Designing a minibinder for a UspA domain-containing protein

The target is a UspA domain-containing protein.

Target sequence: MHVLVATDGTLDIDEAAKFAMALAGADGETTVATIVRIPRRLVQELRTQYGEQAGVTVDSDAEYVNSPSVDTTPPMGWPGDDKVIEQYLGNKRVEIARPVAEAIRALGGTVESIVREGEDVASDIISLCTEIDADVVVIGSHGHGAFQGLLGSTGAKLVRRSVVPVLVVR

Starting binder sequence: SEEEDYQSFLRAFLKLLEKKSKETFRKYKSKLSPEQIEQIKQVFKEMEELSKRPLSEESKKKIFSLMRRFIKIMASN

Computed backbone of the complex, before any changes:
């Protein structure tokens, strides 16, 4: 089977890995995914502040007071919104998805970790299931408080809309 | 949480700034004095130390301070 494990960082790693291995089987595979919202306002604010700070500090000589970055100075221009976003997504994959993937790999599973940008986590998980042809989805219940019968809004939406079985790890 | 997301965002920016600064340093190292090289190594050490701590709005000020120090040292050639 192909198992999709979706995590926001609150998942019980050891339990999720155990069930993912049992569901995938000897010849199966697992994809561990996290869905991340991009804080685009923060990216824009950072770009503006960077331009103000870099412009002031490159002028150690009056001839560059009002100049943009030029060939005669070290290139420290804004790296690009896409580069900041790419780094943020990469850090989230390493922080949130990779620990679960490593736990599955330690049990002998075939696994990869991924990150996806998304605003509607349940819909994004469903779309990912179709994209990777997943047979089952494994999710957490919703942080440490969810045991008291409170399934998070993402989990509730997923249980209602998924076309494949959903396993909730408590 | 929004605070954890903000911290993660600042951490991504700090890492990207560190990568870019090290690439620039490597490219221009032959044009730097031994004193300038030592000053830049101190900037890199402070970036590494900052990356090991929780990050906040106060940390953003330090990140930009480190960026300004790096640029000033590199531009003084």
């Amino acid at each position: 089977m192909h198992v999709l494990v979706a995590t926001d960082g609150t998942l019980d790693i050891d339990e999720a890995a155990k069930f993912a291995m049992a569901l995938a089987g000897a010849d199966g595979e697992t994809t561990v995914a996290t869905i991340v919202r991009i804080p685009r306002r923060l990216v824009q604010e950072l770009r503006t502040q960077y331009g103000e700070q870099a412009g002031v500090t490159v002028d150690s000589d009056a001839e560059y007071v009002n100049s943009p970055s030029v060939d005669t100075t070290p290139p420290m221009g804004w790296p690009g919104d896409d580069k900041v976003i790419e780094q943020y997504l990469g850090n989230k994959r390493v922080e949130i998805a990779r620990p679960v993937a490593e736990a599955i790999r330690a049990l002998g599973g075939t696994v990869e970790s991924i990150v996806r940008e998304g605003e509607d986590v349940a819909s994004d998980i469903i779309s990912l299931c179709t994209e990777i042809d997943a047979d089952v989805v494994v999710i957490g219940s919703h942080g440490h408080g969810a045991f008291q019968g409170l399934l998070g809004s993402t989990g509730a939406k997923l249980v209602r809309r998924s076309v494949v079985p959903v396993l909730v790890v408590r | 949480s929004e605070e954890e997301d903000y911290q993660s965002f600042l951490r991504a920016f700090l890492k990207l700034l560190e990568k870019k600064s090290k690439e620039t340093f490597r490219k221009y190292k032959s044009k730097l004095s031994p004193e300038q090289i030592e000053q830049i190594k101190q900037v890199f050490k402070e970036m590494e130390e900052l990356s090991k701590r929780p990050l906040s709005e106060e940390s953003k000020k330090k990140i930009f301070s480190l960026m300004r120090r790096f640029i000033k040292i590199m531009a003084s050639n």

All structures and binding effects described here are computed predictions, not measurements.

Q: What does glutamate in place of Asp5 do? This residue, in the binder's first helix, forms a salt bridge with the target's Lys92.

A: It gives a predicted gain, and the variant becomes the running best. Glu5 pairs with the target's Arg37 instead and rests against Pro39. The longer side chain probably brings the same negative charge within reach of a better partner.

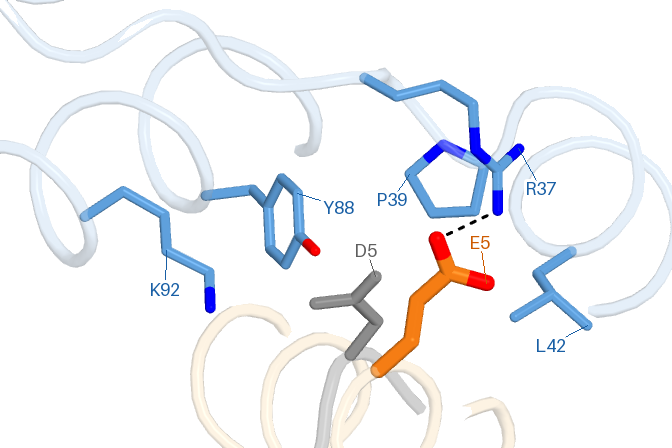
Glutamate (orange) in place of Asp5 (gray), with the target's Arg37, Pro39 and Lys92 in blue. Only one of the repeated predictions is pictured each time, with dashes for its possible hydrogen bonds; the description keeps to bonds found in a majority of the models.

Q: How does the binder fare with arginine in place of Lys20, in the first helix, and lysine in place of Ile71, in the third? Both old residues touch the target's Met76.

A: The pair yields a predicted gain and is carried forward. Arg20 lies against the target's Met76 and Pro79 and hydrogen-bonds to the backbone of Pro75 and Gly77, while Lys71 bonds to the target's backbone at Gly55. Arginine's broad, hydrogen-donating tip may suit the loop's exposed carbonyls, though this variant cannot separate the edits.

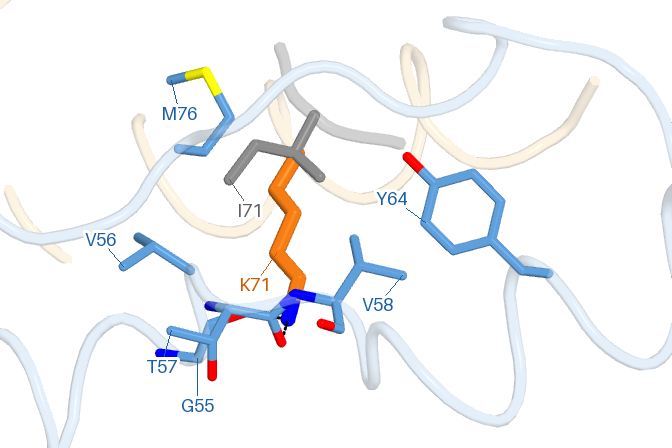
Lysine in place of Ile71, with the target's Gly55 and Met76.

Q: What follows from arginine in place of Glu5, threonine in place of Ser8, phenylalanine in place of Leu17 and tryptophan in place of Lys71? On the target, the old residues respectively meet Arg37 and Pro39, graze Tyr88 and Lys92, touch Tyr50, and bond to Gly55.

A: A large predicted loss follows. The binder shifts, Arg5 lacks the salt bridge and Phe17 finds no lasting contact, although Thr8 and Trp71 both touch the target. Charge repulsion near the target's Arg37 and the added bulk are plausible causes.

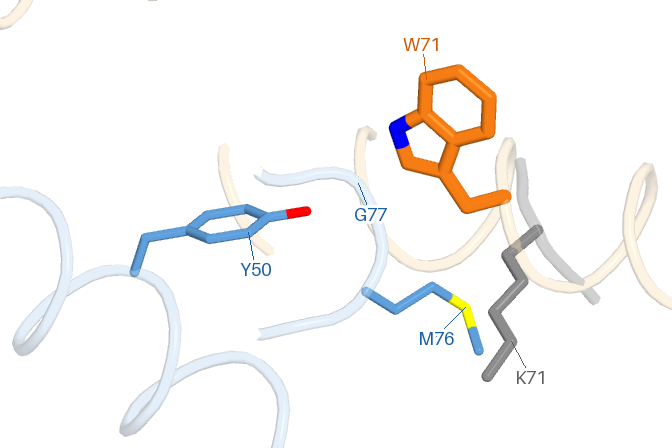
Tryptophan in place of Lys71, with the old binder overlaid on the new pose beside the target's Tyr50, Met76 and Gly77.

Q: What about isoleucine in place of Lys60 and arginine in place of Lys72, both in the third helix? Lys60 touches the target's Leu46 and hydrogen-bonds to Gln49, while Lys72 has no regular partner.

A: Predicted binding is about unchanged, so the running best stays. Ile60 keeps the Leu46 contact without the hydrogen bond, and Arg72 remains unengaged. That bond seems dispensable, or small packing changes elsewhere make up for it.

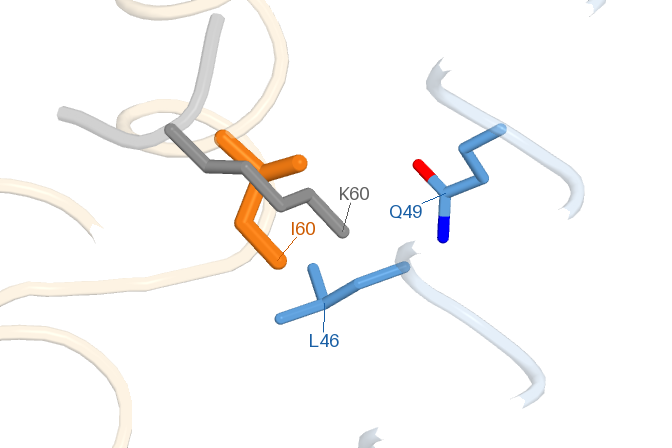
Isoleucine in place of Lys60, with the target's Leu46 and Gln49.

Q: What happens with tyrosine in place of Phe9 and leucine in place of Phe13? In the first helix, Phe9 nestles among the target's Pro39, Leu42, Val43, Leu46, Val84 and Tyr88, and Phe13 meets the target's Leu46, Tyr50 and Trp78.

A: The result is a predicted loss. Tyr9 no longer touches the target's Leu46, and Leu13 trades the target's Tyr50 for Pro79. A hydroxyl may be unwelcome in this greasy pocket, or leucine may fill less space than the ring it replaces.

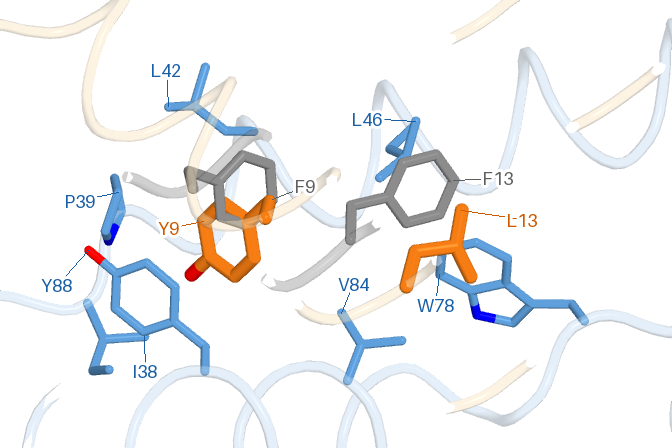
Tyrosine in place of Phe9 and leucine in place of Phe13, with the target's Leu42, Leu46, Trp78 and Tyr88.

Q: Tyr28, late in the binder's first helix, leans on the target's Pro74. What is the effect of lysine in place of Tyr28?

A: This edit brings a predicted loss. Lys28 makes no lasting contact, the binder shifts, and its Lys60 and Arg68 lose hydrogen bonds to the target. Aromatic rings stack well on proline, so the tyrosine may help steady the binder's position.

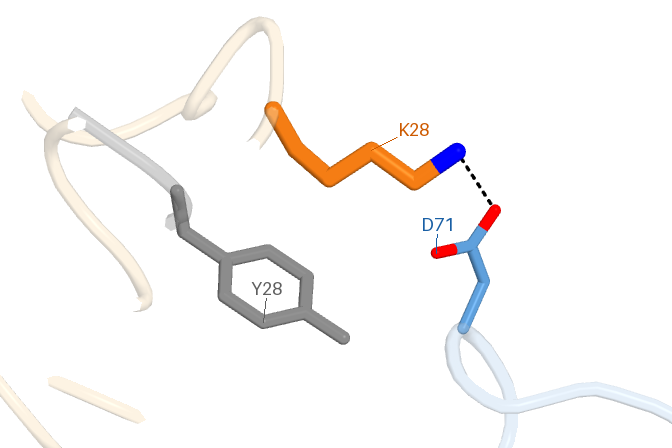
Lysine in place of Tyr28, with the old binder overlaid on the new pose near the target's Asp71.

Q: What comes of leucine in place of Phe9, isoleucine in place of Ala12, arginine in place of Phe13 and tryptophan in place of Lys71? The phenylalanines cover the target's hydrophobic patch around Leu46, Ala12 touches its Gln87 and Tyr88, and Lys71 bonds to its Gly55.

A: The predicted loss is large. The binder moves, Leu9 misses the target's Pro39 and Val84, and Arg13 leaves its predecessor's partners to pair with the target's Asp81. Neither that salt bridge nor new packing by Ile12 and Trp71 appears to repay the missing aromatic rings.

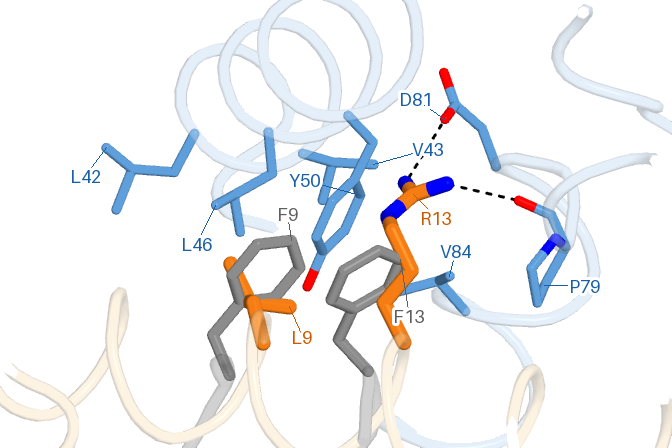
Leucine in place of Phe9 and arginine in place of Phe13, with the target's Leu46, Asp81 and Val84.

Q: How do asparagine in place of Ala12 and tryptophan in place of Phe13 compare? The alanine sits against the target's Gln87 and Tyr88, the phenylalanine against Leu46, Tyr50 and Trp78.

A: Together they cause a large predicted loss. Trp13 keeps the same partners and Asn12 adds a hydrogen bond to the target's Asn91, so their contacts alone do not explain it. The larger side chains may nudge the helix, since the binder's Glu5, Lys15 and Leu16 all lose some packing.

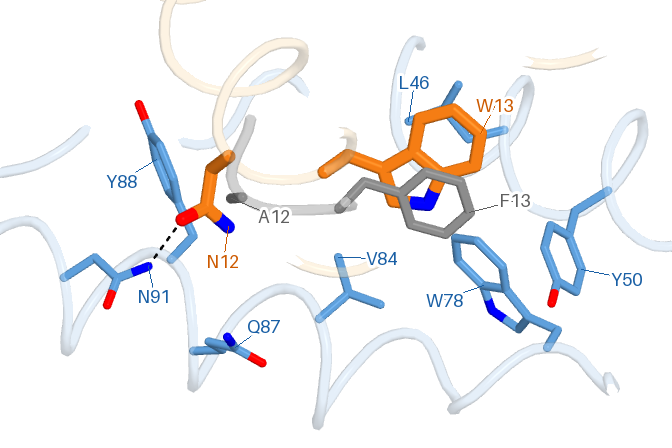
Tryptophan in place of Phe13 and asparagine in place of Ala12, with the target's Tyr50, Trp78, Tyr88 and Asn91.

Q: Arg11, in the binder's first helix, brushes the target's Asn91. What does glutamate in place of Arg11 do?

A: It makes no clear predicted difference and is not kept. Glu11 brushes the same residue, suggesting that this position is too peripheral for its charge to matter much.

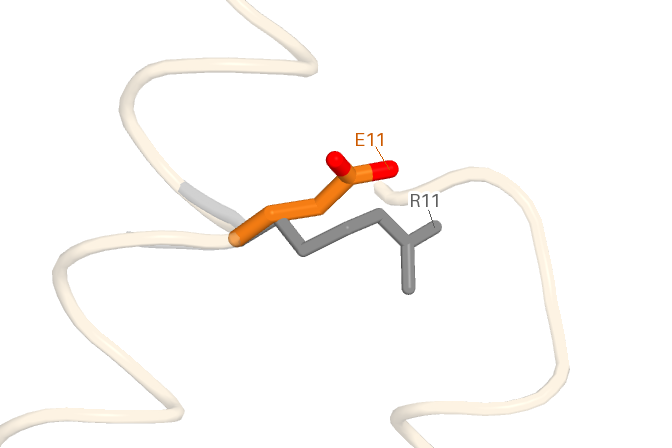
Glutamate in place of Arg11, with no target residue near enough to draw.

Q: What happens with isoleucine in place of Lys71, which restores the starting residue? The lysine hydrogen-bonds to the target's backbone at Gly55.

A: The prediction stays about level, and the running best retains Lys71. Ile71 rests on the target's Ala54 and Met76, apparently a fair exchange for the hydrogen bond. This points to Arg20 as the likelier source of the earlier paired gain.

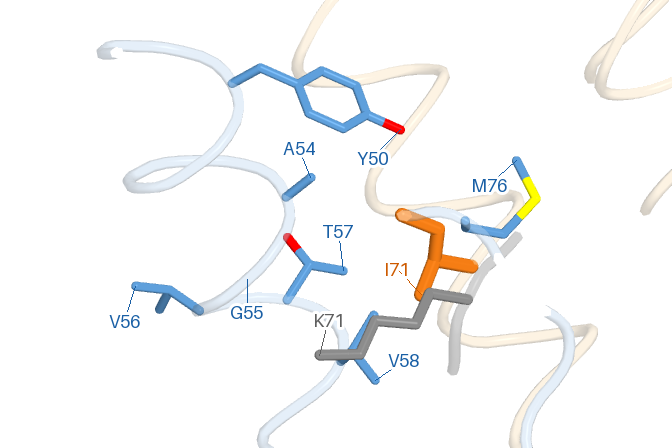
Isoleucine in place of Lys71, with the target's Ala54, Gly55 and Met76.

Q: What is the effect of glutamine in place of Phe9, whose ring occupies the pocket lined by the target's Pro39, Leu42, Val43, Leu46, Val84 and Tyr88?

A: This edit alone produces a large predicted loss. Gln9 bonds to the target's Val43 backbone but touches only Val43 and Tyr88, and the binder's Glu5 loses its salt bridge. A flexible, polar amide seems a poor substitute for a ring that fills a hydrophobic pocket.

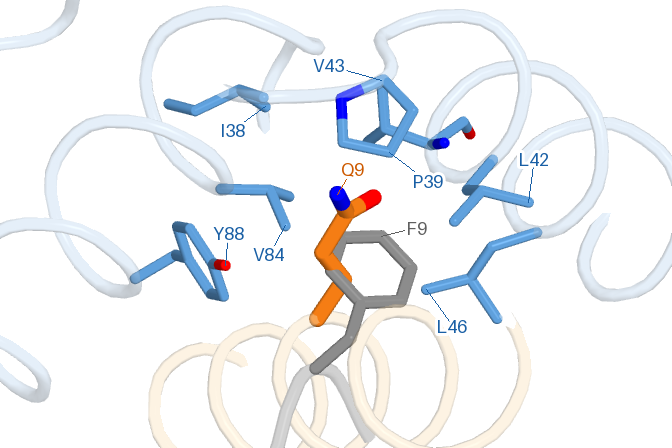
Glutamine in place of Phe9, with the target's Pro39, Leu42, Val43, Leu46, Val84 and Tyr88.

Q: And glutamine in place of Lys71, the third-helix residue that bonds to the target's Gly55?

A: Predicted binding hardly moves, and the edit is set aside. Gln71 bonds to the target's backbone at Met76 instead. With lysine, isoleucine and glutamine performing alike, this position probably has interchangeable ways to meet the target. Tryptophan appears only alongside other edits, so its own effect is unknown.

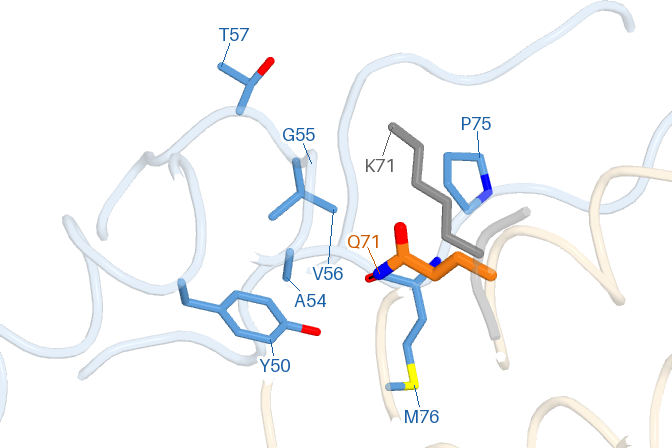
Glutamine in place of Lys71, with the target's Gly55 and Met76.

Q: What results from isoleucine in place of Tyr6, serine in place of Ala12, tyrosine in place of Glu57 and glutamate in place of Met67? In the first helix, Tyr6 touches the target's Leu42, and Ala12 its Gln87 and Tyr88. In the third, Glu57 has no regular partner and Met67 meets the target's Tyr50.

A: The variant shows a predicted gain and becomes the running best. Ile6 and Tyr57 both press on the target's Leu42. Ser12 hydrogen-bonds to the target's Asn91 and the backbone of Tyr88, while Glu67 bonds to its Tyr50 and touches its Met76. Added packing and polar bonds around the retained phenylalanines probably help, but no single edit can take the credit.

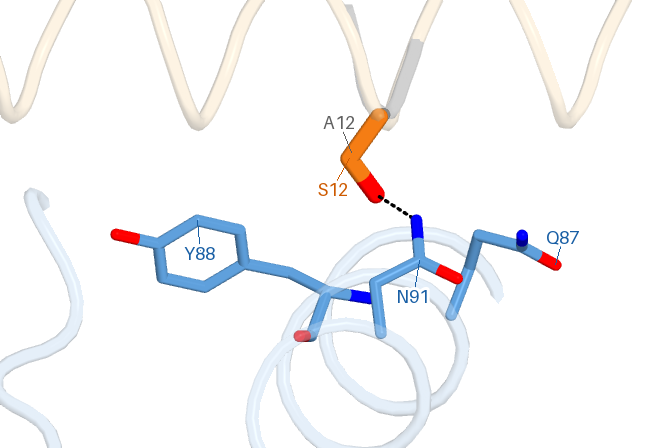
Serine in place of Ala12, with the target's Gln87, Tyr88 and Asn91.

Q: How does the first helix respond to glycine in place of Ser12, tyrosine in place of Leu16, lysine in place of Arg20 and methionine in place of Ser21? On the target, the old residues respectively bond to Tyr88 and Asn91; cover Pro79, Lys83, Val84 and Gln87; bond to Tyr50 and Gly77; and graze Met76.

A: There is a large predicted loss. Gly12 only skims the target's Asn91, Tyr16 keeps just the target's Pro79 and Gln87, and Lys20 and Met21 hold no stable contact. The vanished hydrogen bonds and packing are likely causes, and glycine may also loosen the helix.

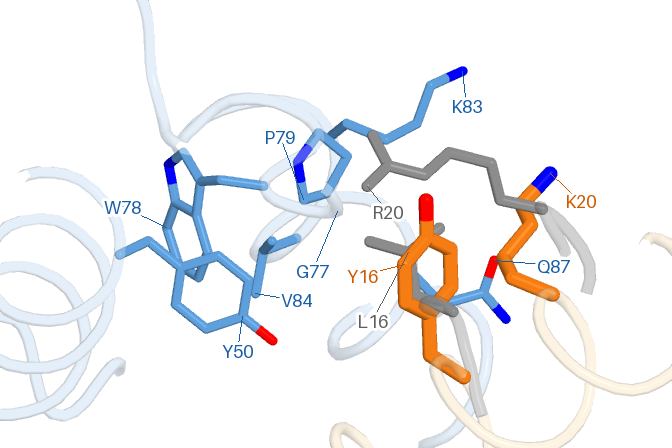
Lysine in place of Arg20 and tyrosine in place of Leu16, with the target's Tyr50, Gly77, Pro79 and Gln87.

Q: What about arginine in place of Leu10, histidine in place of Arg20, glutamine in place of Met74 and asparagine in place of Ser76? Leu10 touches the target's Leu42 and Leu46, Arg20 grips its Tyr50 and the loop around Gly77, and Met74 meets its Pro74. Ser76, in a binder loop, is unengaged.

A: These edits bring a large predicted loss. The binder cannot be placed reliably, so there are no new contacts to interpret. Putting a charge beside the target's leucines and removing the arginine that holds its loop could both contribute.

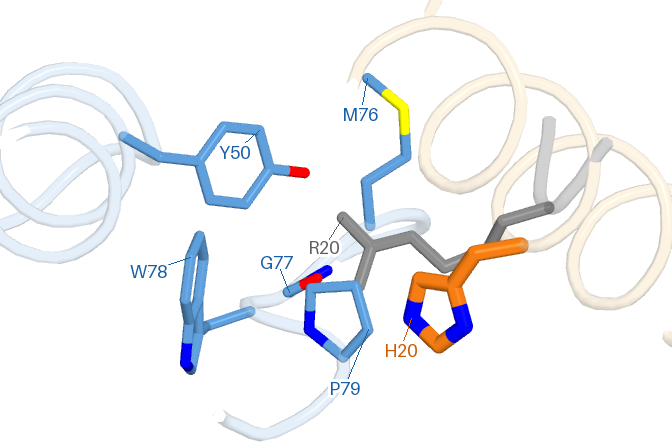
Histidine in place of Arg20, with the target's Tyr50, Met76, Gly77 and Pro79.

Q: What follows from valine in place of Glu5, tyrosine in place of Phe9, asparagine in place of Phe13 and lysine in place of Phe64? Glu5 pairs with the target's Arg37, and the phenylalanines surround its Leu46, with Phe64 also reaching its Gln49, Tyr50 and Gln53 from the third helix.

A: The variant suffers a large predicted loss. Its position on the target is too uncertain to read, but making the hydrophobic core more polar while removing a salt bridge is a plausible explanation.

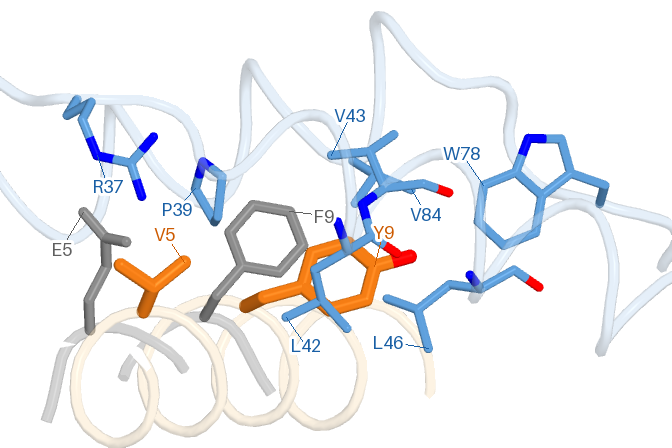
Tyrosine in place of Phe9 and valine in place of Glu5, overlaid on the earlier design's pose beside the target's Arg37, Pro39 and Leu46.

Q: How does the binder fare with aspartate in place of Glu5, leucine in place of Ile6, glycine in place of Ser8 and glutamate in place of Ser76? Glu5 pairs with the target's Arg37, Ile6 touches its Leu42, Ser8 bonds to its Lys92, and Ser76 has no regular partner.

A: A predicted loss leaves the running best as it is. Asp5 and Gly8 merely graze the target's Tyr88, Leu6 still meets its Leu42, and Glu76 stays free. The missing polar links probably matter, consistent with the earlier preference for glutamate at position 5.

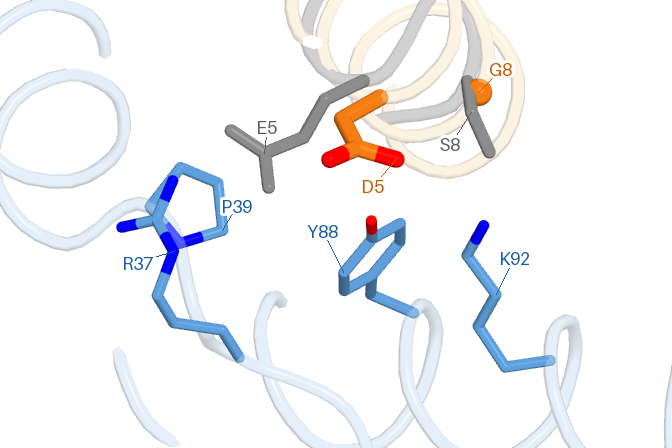
Aspartate in place of Glu5 and glycine in place of Ser8, with the target's Arg37, Tyr88 and Lys92.

The best design overall carries Glu5, Ile6, Ser12, Arg20, Tyr57, Glu67 and Lys71. It shows a large predicted gain over the start, with a confidently modelled interface.

Final binder sequence: SEEEEIQSFLRSFLKLLEKRSKETFRKYKSKLSPEQIEQIKQVFKEMEELSKRPLSYESKKKIFSLERRFKKIMASN

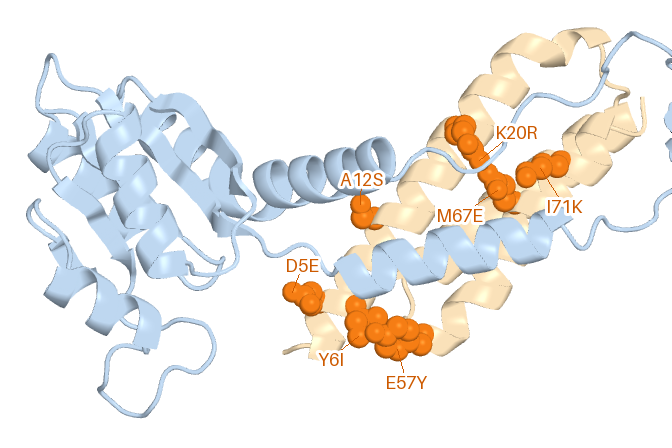
The final complex, with the target in pale blue, the binder in pale orange and side chains that differ from the start as orange spheres.

For this target, the predictions favor a hydrophobic core edged with polar bonds. The binder's Phe9, in the pocket between the target's Leu42, Leu46 and Tyr88, has the clearest support. Phe13, Leu16 and Phe64 extend the binder's core, though they are only changed alongside other residues. Around it, the predictions favor glutamate at position 5 to reach the target's Arg37, arginine at 20 to hold the target's loop at Gly77, and tyrosine over lysine at 28. Ile6, a small serine at 12, Tyr57 and Glu67 are favored as a group, while binder positions 11, 60, 71 and 72 tolerate some variety.

The predictions argue against polar replacements for the core phenylalanines, a shorter acid at position 5, and combinations that enlarge positions 12 and 13 or put glycine in the first helix. A new hydrogen bond or salt bridge is not expected to pay for lost packing in the core.